Interviewer: The target is the flagellar protein FlhE from Pseudomonas: MVINMLKTFAFAMTATGLAVFSTTASAGEYQSSVMLPAVFAKNYDYTAYLPVKGSPPSNVNISNVTWNWSVVGWPDQFSVRLCAGTASNCIDVSRQRSSSTNSFFAHNPNKQFFYILRAGTNTLVPVGGQEGKITVQW

The starting nanobody, numbered sequentially along its chain, is: QVQLVQSGGGLVQAGGSLRLSCAASVRLSDIISMGWYRQAPGKQRELVADIARDGKTYYADSGKGRFTISRDNAKNTVYLQMNRLKPEDTAVYYCHAYDPRLYGGMAWGQGTQVTVSS

Modelled complex:
């Protein structure tokens, strides 16, 4: 189910006779990137953290996450997961180096995102890391 | 937090050699891997060479056969020997250390300029 939500905020501020203004908050976003490590070991999780940028809010839902990741070649049995906050909150992005998802809708944009890279038993190691990126929207 | 102090670099004619050094503030055996990235003007930072705790090495195609990464555990220092340098090797070279148990998962050196003139 795809949920398209326009998030509208109204807030009012009064100071010494000033008019109270309501504002509609537009969808916010940040972009982040990390250089992915070389993966030397098979069957071992390599974590690469994407720094949170700016001051994303803690009490609104993520509307969309766009990812891009790359390593040298297309190694056999090489898996990539994109995670928010903890490793229990991941999606498998191994088959698409770039796409978007609404799967993080239940999370807030202040959560720390990270990639988990894993070479399988038949992966030719080492696998050279390139860049991992995200755009987090709310 | 791991501190990485780089030395080496500079200006060299094409065909020449340079050795980059990167000293870590912790034992190398306590870090999963160390190595170098480089960034040329207007380009993305790219991995050049990496050495794992157990001694396995990775070389990007751009430097394979010309670059050698090594380490000295007693000095907590990783070296990149760069031979037969080409003008396209001109970039800022950044030492890095990878270990997800470190804050941020990676630590970076300050960068050193390598300039290869024709």
């Amino acid at each position: 189910m795809v949920i398209n939500m326009l998030k509208t905020f109204a807030f009012a501020m009064t100071a010494t006779g000033l008019a109270v203004f309501s504002t509609t908050a537009s969808a916010g976003e940040y972009q982040s990137s990390v250089m992915l490590p070389a993966v030397f070991a098979k069957n071992y999780d390599y974590t690469a953290y994407l720094p949170v940028k700016g001051s994303p809010p803690s009490n609104v839902n993520i509307s969309n996450v766009t990812w891009n990741w790359s390593v040298v070649g297309w190694p056999d049995q090489f898996s990539v997961r994109l995670c928010a906050g903890t490793a229990s909150n991941c999606i498998d992005v191994s088959r698409q180096r770039s796409s978007s998802t609404n799967s993080f809708f239940a999370h807030n944009p202040n959560k720390q995102f990270f990639y988990i890279l894993r070479a399988g038993t038949n992966t030719l190691v080492p696998v050279g890391g390139q860049e991992g990126k995200i755009t987090v929207q709310w | 937090q791991v501190q990485l102090v780089q030395s080496g670099g500079g200006l060299v004619q094409a065909g020449g050699s340079l050795r980059l050094s990167c000293a870590a503030s912790v034992r190398l055996s306590d870090i999963i891997s160390m190595g170098w990235y480089r960034q040329a003007p207007g380009k993305q930072r790219e991995l050049v060479a990496d050495i794992a705790r157990d001694g396995k090495t990775y070389y990007a195609d751009s430097g394979k056969g010309r670059f050698t990464i090594s380490r000295d555990n007693a000095k907590n220092t990783v070296y990149l020997q760069m031979n037969r340098l080409k003008p396209e090797d001109t970039a800022v070279y950044y030492c890095h250390a990878y270990d997800p148990r470190l804050y941020g998962g990676m630590a970076w050196g300050q960068g050193t300029q390598v300039t290869v003139s024709s």

Designer: All structures and binding changes here are computed predictions, not measurements.

Interviewer: What does p.Asp50Phe + p.Gly104Asn do to the nanobody?

Designer: It is predicted to weaken binding greatly. Asp50 in CDR2 rests against the target's Ala38 and Phe40, while Gly104 in CDR3 just grazes target Tyr49. The variant has no reliable binding position. A phenyl ring may crowd the space at 50, but either substitution could be responsible.

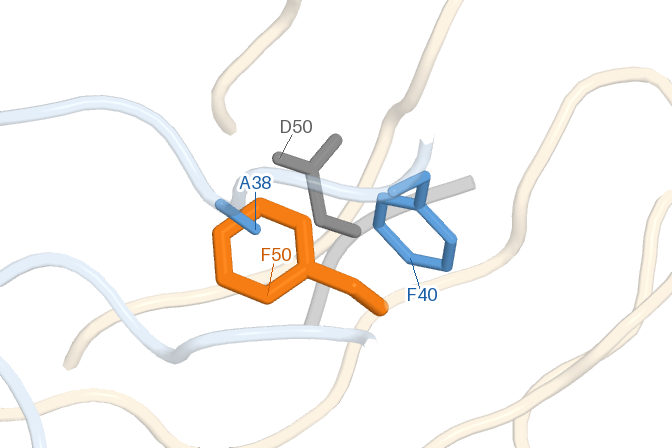
The p.Asp50Phe site with target Ala38 and Phe40, showing the old side chain in gray, the new one in orange and target residues in blue. Dashes in these pictures mark polar contacts in a single prediction; only those that persist from model to model count as bonds in the text.

Interviewer: And p.Tyr58Trp + p.Gly104Gln?

Designer: The modelled interaction gets stronger. In CDR2, Trp58 keeps the tyrosine's contacts with target Phe40, Pro126 and Gly128, and trades Ala38 for Val72. Gln104 has an amide on a flexible arm and gains a hydrogen bond to target Gln112. This variant alone cannot divide the credit, and both substitutions go into the current lead.

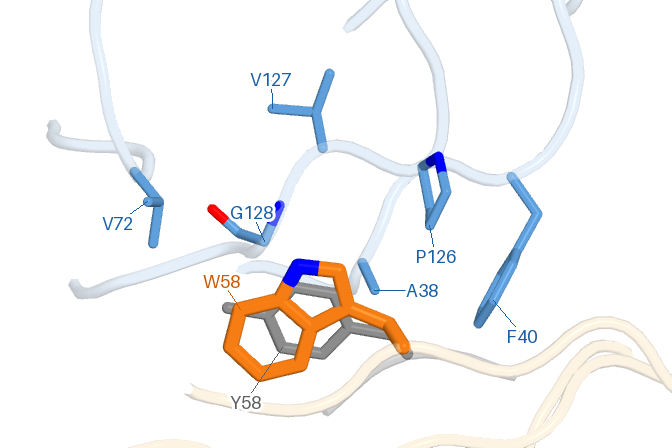
The p.Tyr58Trp site with target Ala38, Phe40, Val72, Pro126 and Gly128.

Interviewer: What about p.Ser33Phe, in CDR1?

Designer: That is expected to reduce affinity sharply. The small Ser33 sits against target Phe40, and with phenylalanine there the nanobody cannot be placed with confidence. Aromatic rings often pair well, but this spot probably lacks room for another.

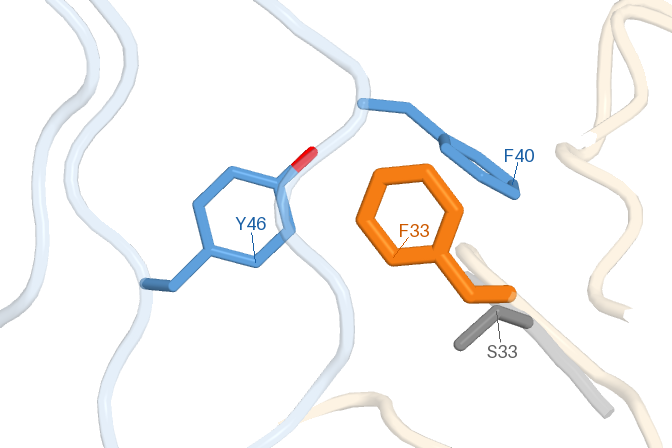
The p.Ser33Phe site with target Phe40 and Tyr46.

Interviewer: How does p.Ile51Phe + p.Pro100Ile fare?

Designer: Predicted binding is far weaker, with no dependable arrangement of the complex. Ile51 in CDR2 only brushes target Phe40, as Pro100 in CDR3 does Tyr49. Such light contacts don't explain the loss, though either residue might help shape its loop.

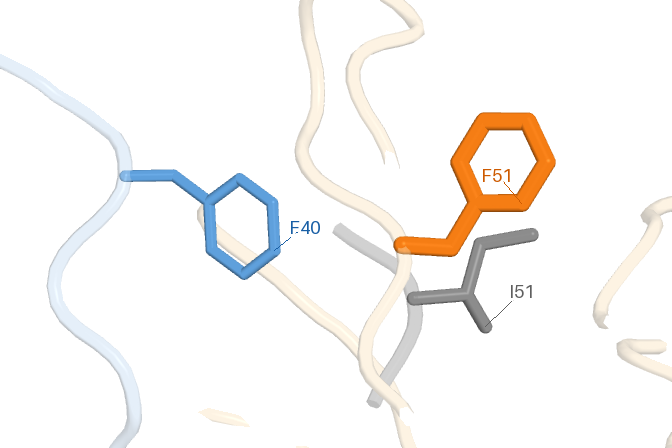
The p.Ile51Phe site with target Phe40.

Interviewer: Next, p.Pro100Ser + p.Gln104Arg?

Designer: The modelled interaction weakens greatly, and its geometry becomes uncertain. Serine removes proline's backbone restraint near target Tyr49, while arginine puts a longer, charged group in place of the amide that bonds to target Gln112. Either could matter.

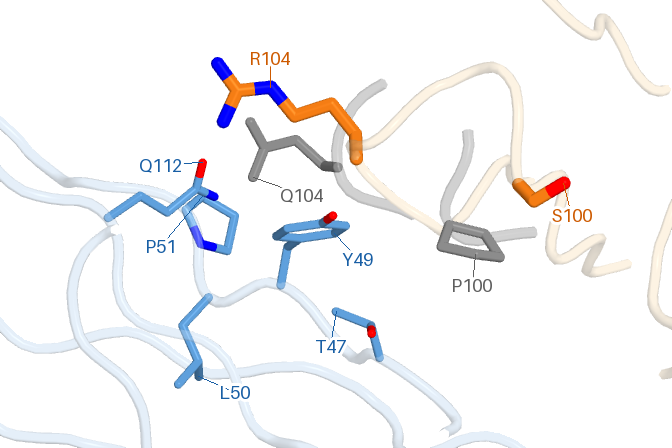
The p.Pro100Ser + p.Gln104Arg variant laid onto the current lead's pose, with target Tyr49, Pro51 and Gln112.

Interviewer: What happens with p.Asp50Arg + p.Ile51Leu?

Designer: A large drop in affinity is expected. The nanobody binds in a different pose, where Arg50 still meets target Phe40 but loses Ala38, and Leu51 makes no consistent contact. A long, positive side chain may fit poorly where the short aspartate sits, although the leucine could contribute too.

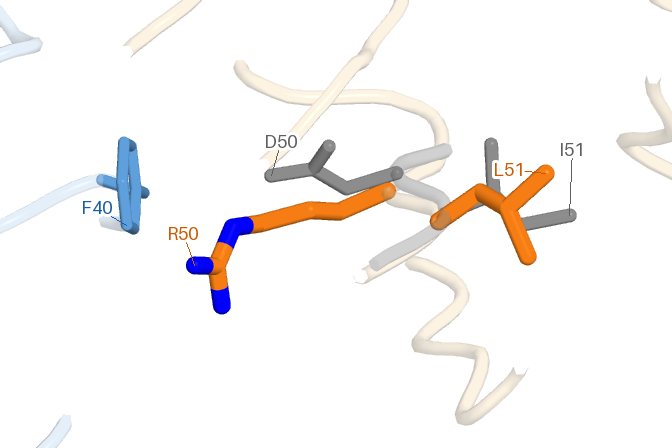
The p.Asp50Arg + p.Ile51Leu sites with target Phe40, the old binder laid onto the new pose.

Interviewer: And p.Tyr98Leu, in CDR3?

Designer: By itself it is predicted to weaken binding severely. Tyr98 lies against target Pro37, Tyr46 and Thr47, and hydrogen-bonds to the Thr47 backbone. With leucine, no trustworthy complex emerges. I infer that hydrophobicity is not enough here, and that the broad ring, perhaps with its hydroxyl, is needed.

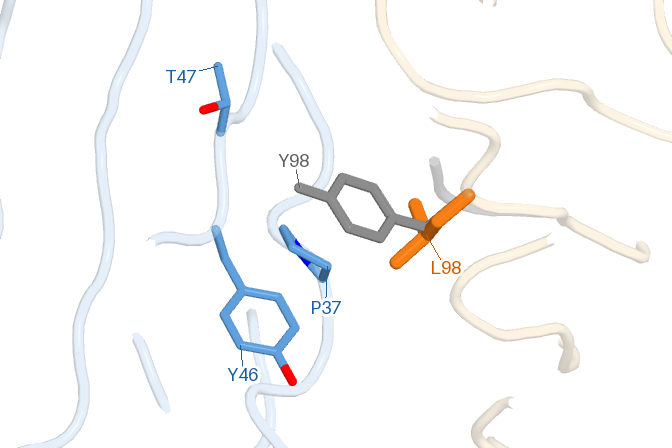
The p.Tyr98Leu variant laid onto the current lead's pose, with target Pro37, Tyr46 and Thr47.

Interviewer: What does p.Ile51Trp do?

Designer: The modelled interaction becomes much weaker, and the nanobody's placement is unresolved. Ile51 hardly meets target Phe40, so lost contact is an unlikely cause. This position usually points into a nanobody's core, where a bulky indole could distort CDR2.

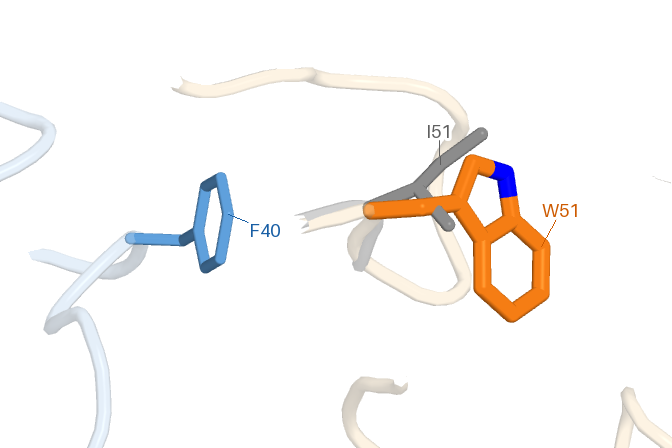
The p.Ile51Trp site with target Phe40.

Interviewer: How about p.Gln104Ile?

Designer: It is expected to reduce affinity. Ile104 finds a nonpolar contact with target Pro51, but its side chain cannot hydrogen-bond to Gln112. The new packing apparently fails to repay the lost polar link.

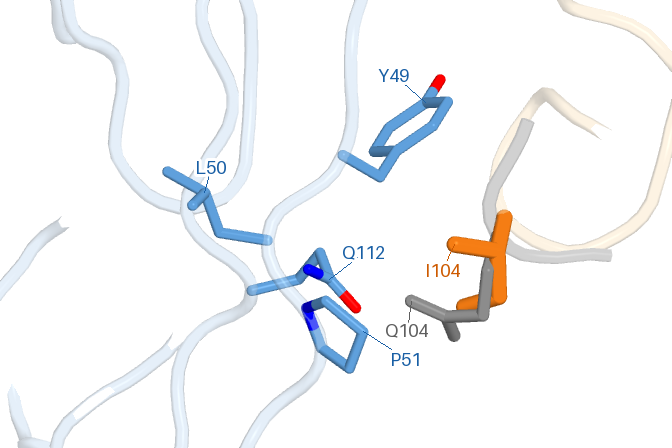
The p.Gln104Ile site with target Tyr49, Pro51 and Gln112.

Interviewer: And p.Ser33Lys + p.Ile51Leu?

Designer: Predicted binding falls steeply, leaving no convincing pose. Lysine brings length and charge to Ser33's place against target Phe40, which would fit the idea that space there is tight. Leucine also changes the branching at 51, so the cause stays open.

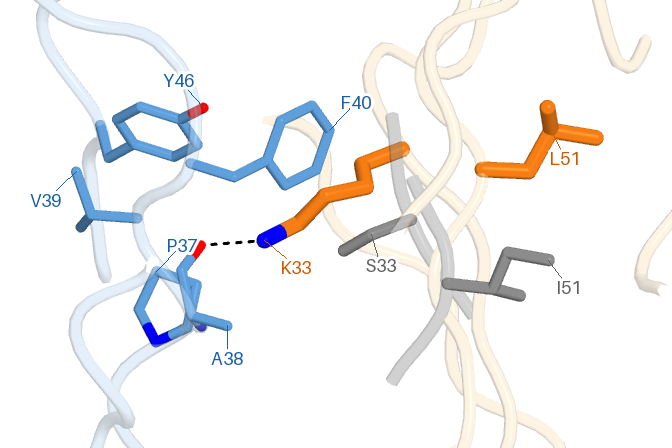
The p.Ser33Lys + p.Ile51Leu sites with target Ala38, Phe40 and Tyr46.

Interviewer: What comes of p.Ile51Val + p.Ala52Arg?

Designer: This pair is predicted to weaken binding greatly. Ala52 in CDR2 sets just a methyl group against target Phe40, and the variant cannot be positioned reliably. Arginine is much the larger change and may crowd that ring, but the valine's effect is not isolated.

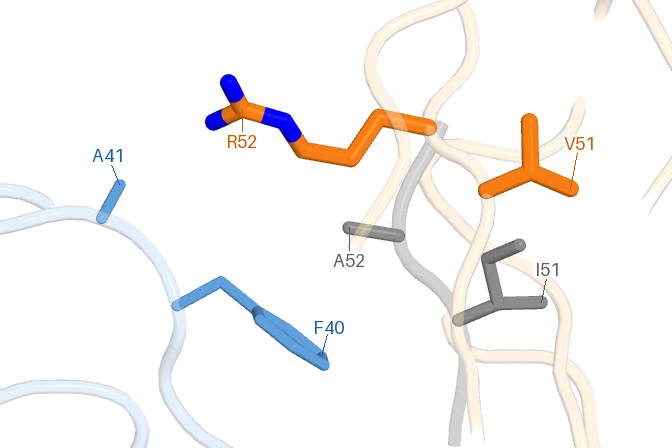
The p.Ile51Val + p.Ala52Arg sites with target Phe40 and Ala41.

Interviewer: What if p.Trp58Tyr restores the original residue?

Designer: Expected affinity is essentially unchanged. Tyr58 regains target Ala38, gives up Val72, and keeps Phe40, Pro126 and Gly128. Either ring seems to cover this largely nonpolar patch adequately, which points to Gln104 as the main source of the earlier gain. The current lead keeps Trp58.

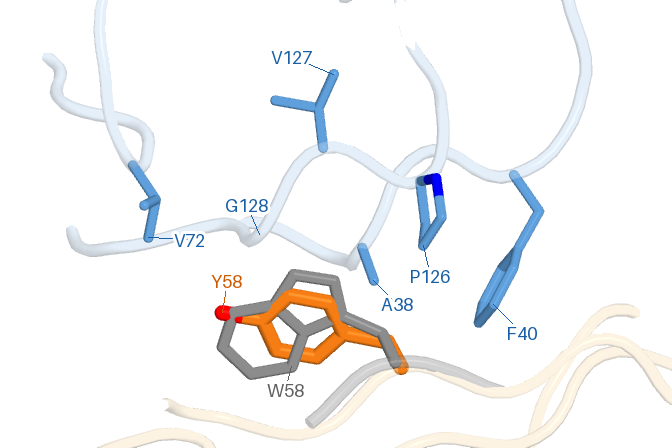
The p.Trp58Tyr site with target Ala38, Phe40, Val72, Pro126 and Gly128.

Interviewer: And p.Gln104Lys?

Designer: The modelled interaction gets weaker. Lys104 only skims target Tyr49 and Gln112, and the hydrogen bond disappears. Being long and polar seems insufficient: glutamine's neutral amide can both donate and accept a hydrogen bond, whereas lysine's charged tip only donates.

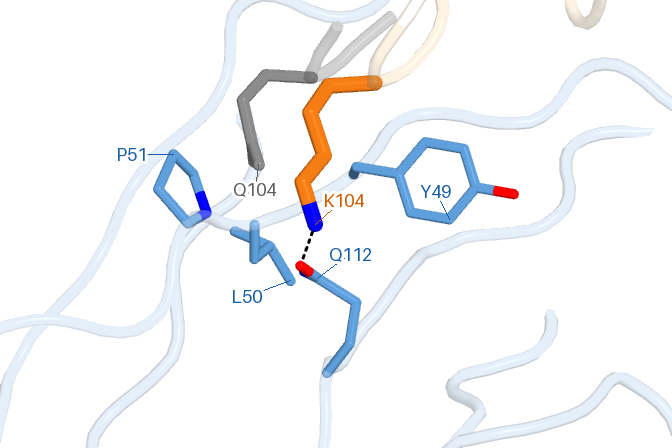
The p.Gln104Lys site with target Tyr49, Pro51 and Gln112.

Interviewer: How does p.Gln104Tyr + p.Met106Tyr turn out?

Designer: It is predicted to weaken binding. Tyr104 leans on target Tyr49 and Pro51 but lacks the bond to Gln112. Further along CDR3, Tyr106 swaps methionine's packing against target Met35 for a hydrogen bond to that residue's backbone. Losing the Gln112 link fits the isoleucine and lysine results, though position 106 may share the blame.

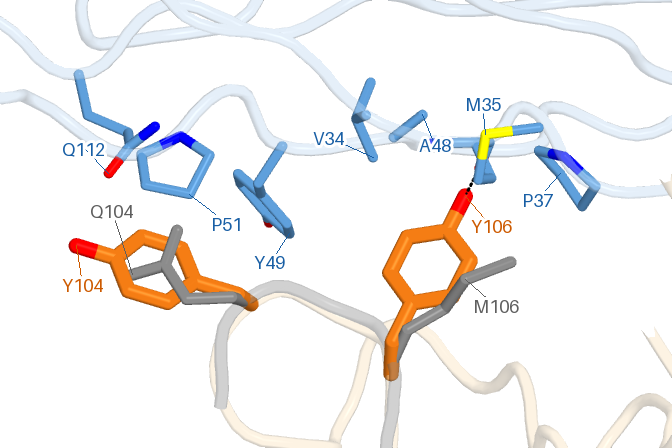
The p.Gln104Tyr + p.Met106Tyr sites with target Met35, Tyr49, Pro51 and Gln112.

Interviewer: What about p.Trp58Val + p.Met106Ile?

Designer: Affinity is expected to fall a long way. Val58 still reaches target Phe40 and Pro126 but loses Val72 and Gly128. Ile106 gives up the contact with target Met35 and merely brushes Val34. Both shorter, branched side chains cover less of the target, so either or both may account for the loss.

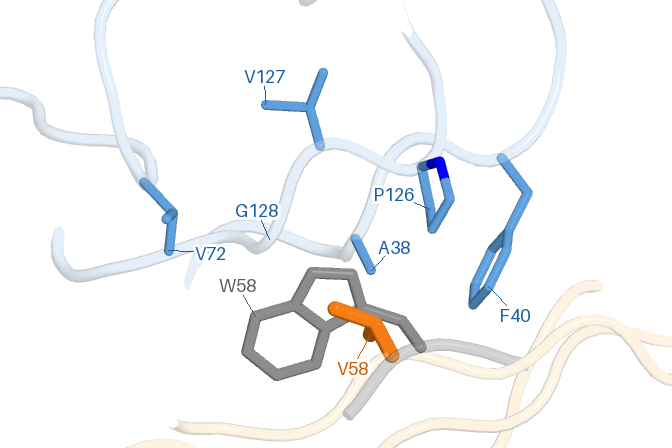
The p.Trp58Val site with target Phe40, Val72, Pro126 and Gly128.

Interviewer: And p.Ile32Tyr + p.Tyr98Ile?

Designer: The modelled interaction is far weaker, with no credible binding position. Ile32 in CDR1 has only glancing contact with target Tyr44 and Tyr46, whereas Tyr98 has both close packing and the bond to Thr47. Given the leucine result, losing the ring at 98 could suffice, so this says little about Tyr32.

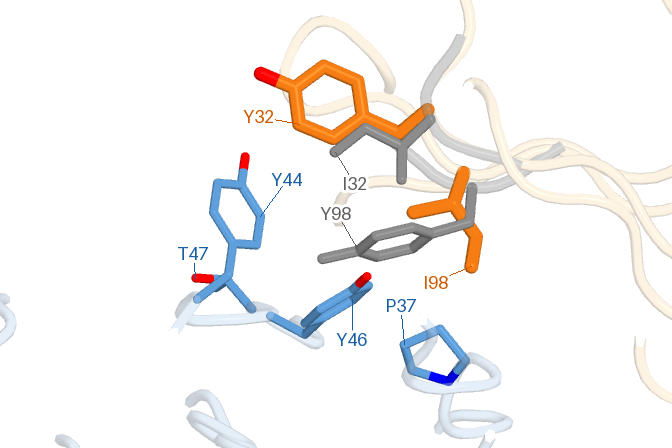
The p.Ile32Tyr + p.Tyr98Ile variant laid onto the current lead's pose, with target Pro37, Tyr44, Tyr46 and Thr47.

Interviewer: What does p.Gly105Tyr do in CDR3?

Designer: It is expected to enhance affinity. Gly105 scarcely reaches target Tyr49, while the tyrosine settles against both Thr47 and Tyr49. The neighbouring Gln104 now also rests on Tyr49 and keeps its bond to Gln112. The ring seems to fill unused space along this target strand, and the variant becomes the current lead.

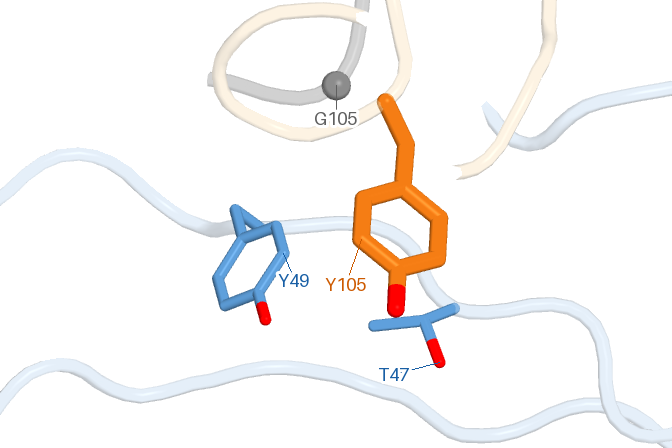
The p.Gly105Tyr site with target Thr47 and Tyr49.

Interviewer: And p.Thr57Glu + p.Tyr98Asn?

Designer: Binding is predicted to weaken drastically, and the pose is no longer dependable. Thr57 in CDR2 sits at the fringe of target Phe40 and Pro126. Asparagine at 98 can form hydrogen bonds but lacks the ring that covers target Pro37 and Tyr46. That is the likelier cause, although the glutamate's new charge is not tested alone.

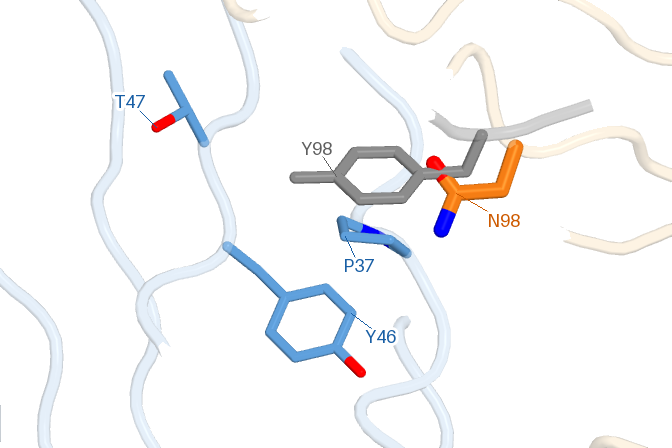
The p.Tyr98Asn site with target Pro37, Tyr46 and Thr47.

Interviewer: Which design comes out best overall?

Designer: The one carrying p.Tyr58Trp + p.Gly104Gln + p.Gly105Tyr. It has a confidently modelled interface and is predicted to bind more strongly than the starting nanobody. Its sequence is: QVQLVQSGGGLVQAGGSLRLSCAASVRLSDIISMGWYRQAPGKQRELVADIARDGKTWYADSGKGRFTISRDNAKNTVYLQMNRLKPEDTAVYYCHAYDPRLYQYMAWGQGTQVTVSS

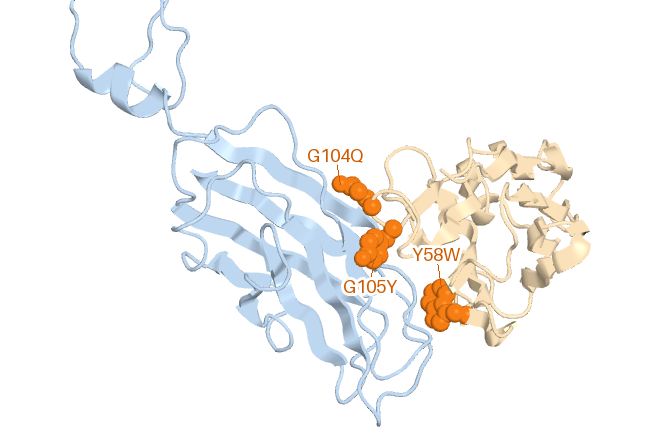
The whole final complex, with the target in pale blue, the binder in pale orange and the side chains that differ from the start as orange spheres.

Interviewer: So what does FlhE want from a binder?

Designer: The predictions favor compact residues around the target's Phe40, namely the binder's Ser33, Asp50 and Ala52, with tryptophan or tyrosine at 58 extending the cover to target Pro126 and Gly128. In CDR3 they favor Tyr98 against target Pro37 and Tyr46 and bonded to the Thr47 backbone, glutamine at 104 to reach Gln112, and tyrosine at 105 against Thr47 and Tyr49.

The binder's flexible Met106 stays, meeting target Val34, Pro37 and Ala48 in the final model. Its framework contributes too, though no variant probes it: Tyr37, Arg45 and Trp108 gather around target Met35, Tyr37 bonds to the Leu36 backbone, and Gln44 bonds to Glu131.

The predictions argue against bulk at binder positions 33 and 51, removing the ring at 98, and trading the amide at 104 for a nonpolar or positive side chain. Large residues at 50 or 52, replacing Pro100 or Met106, and a small residue at 58 also look risky, but that evidence comes only from paired substitutions.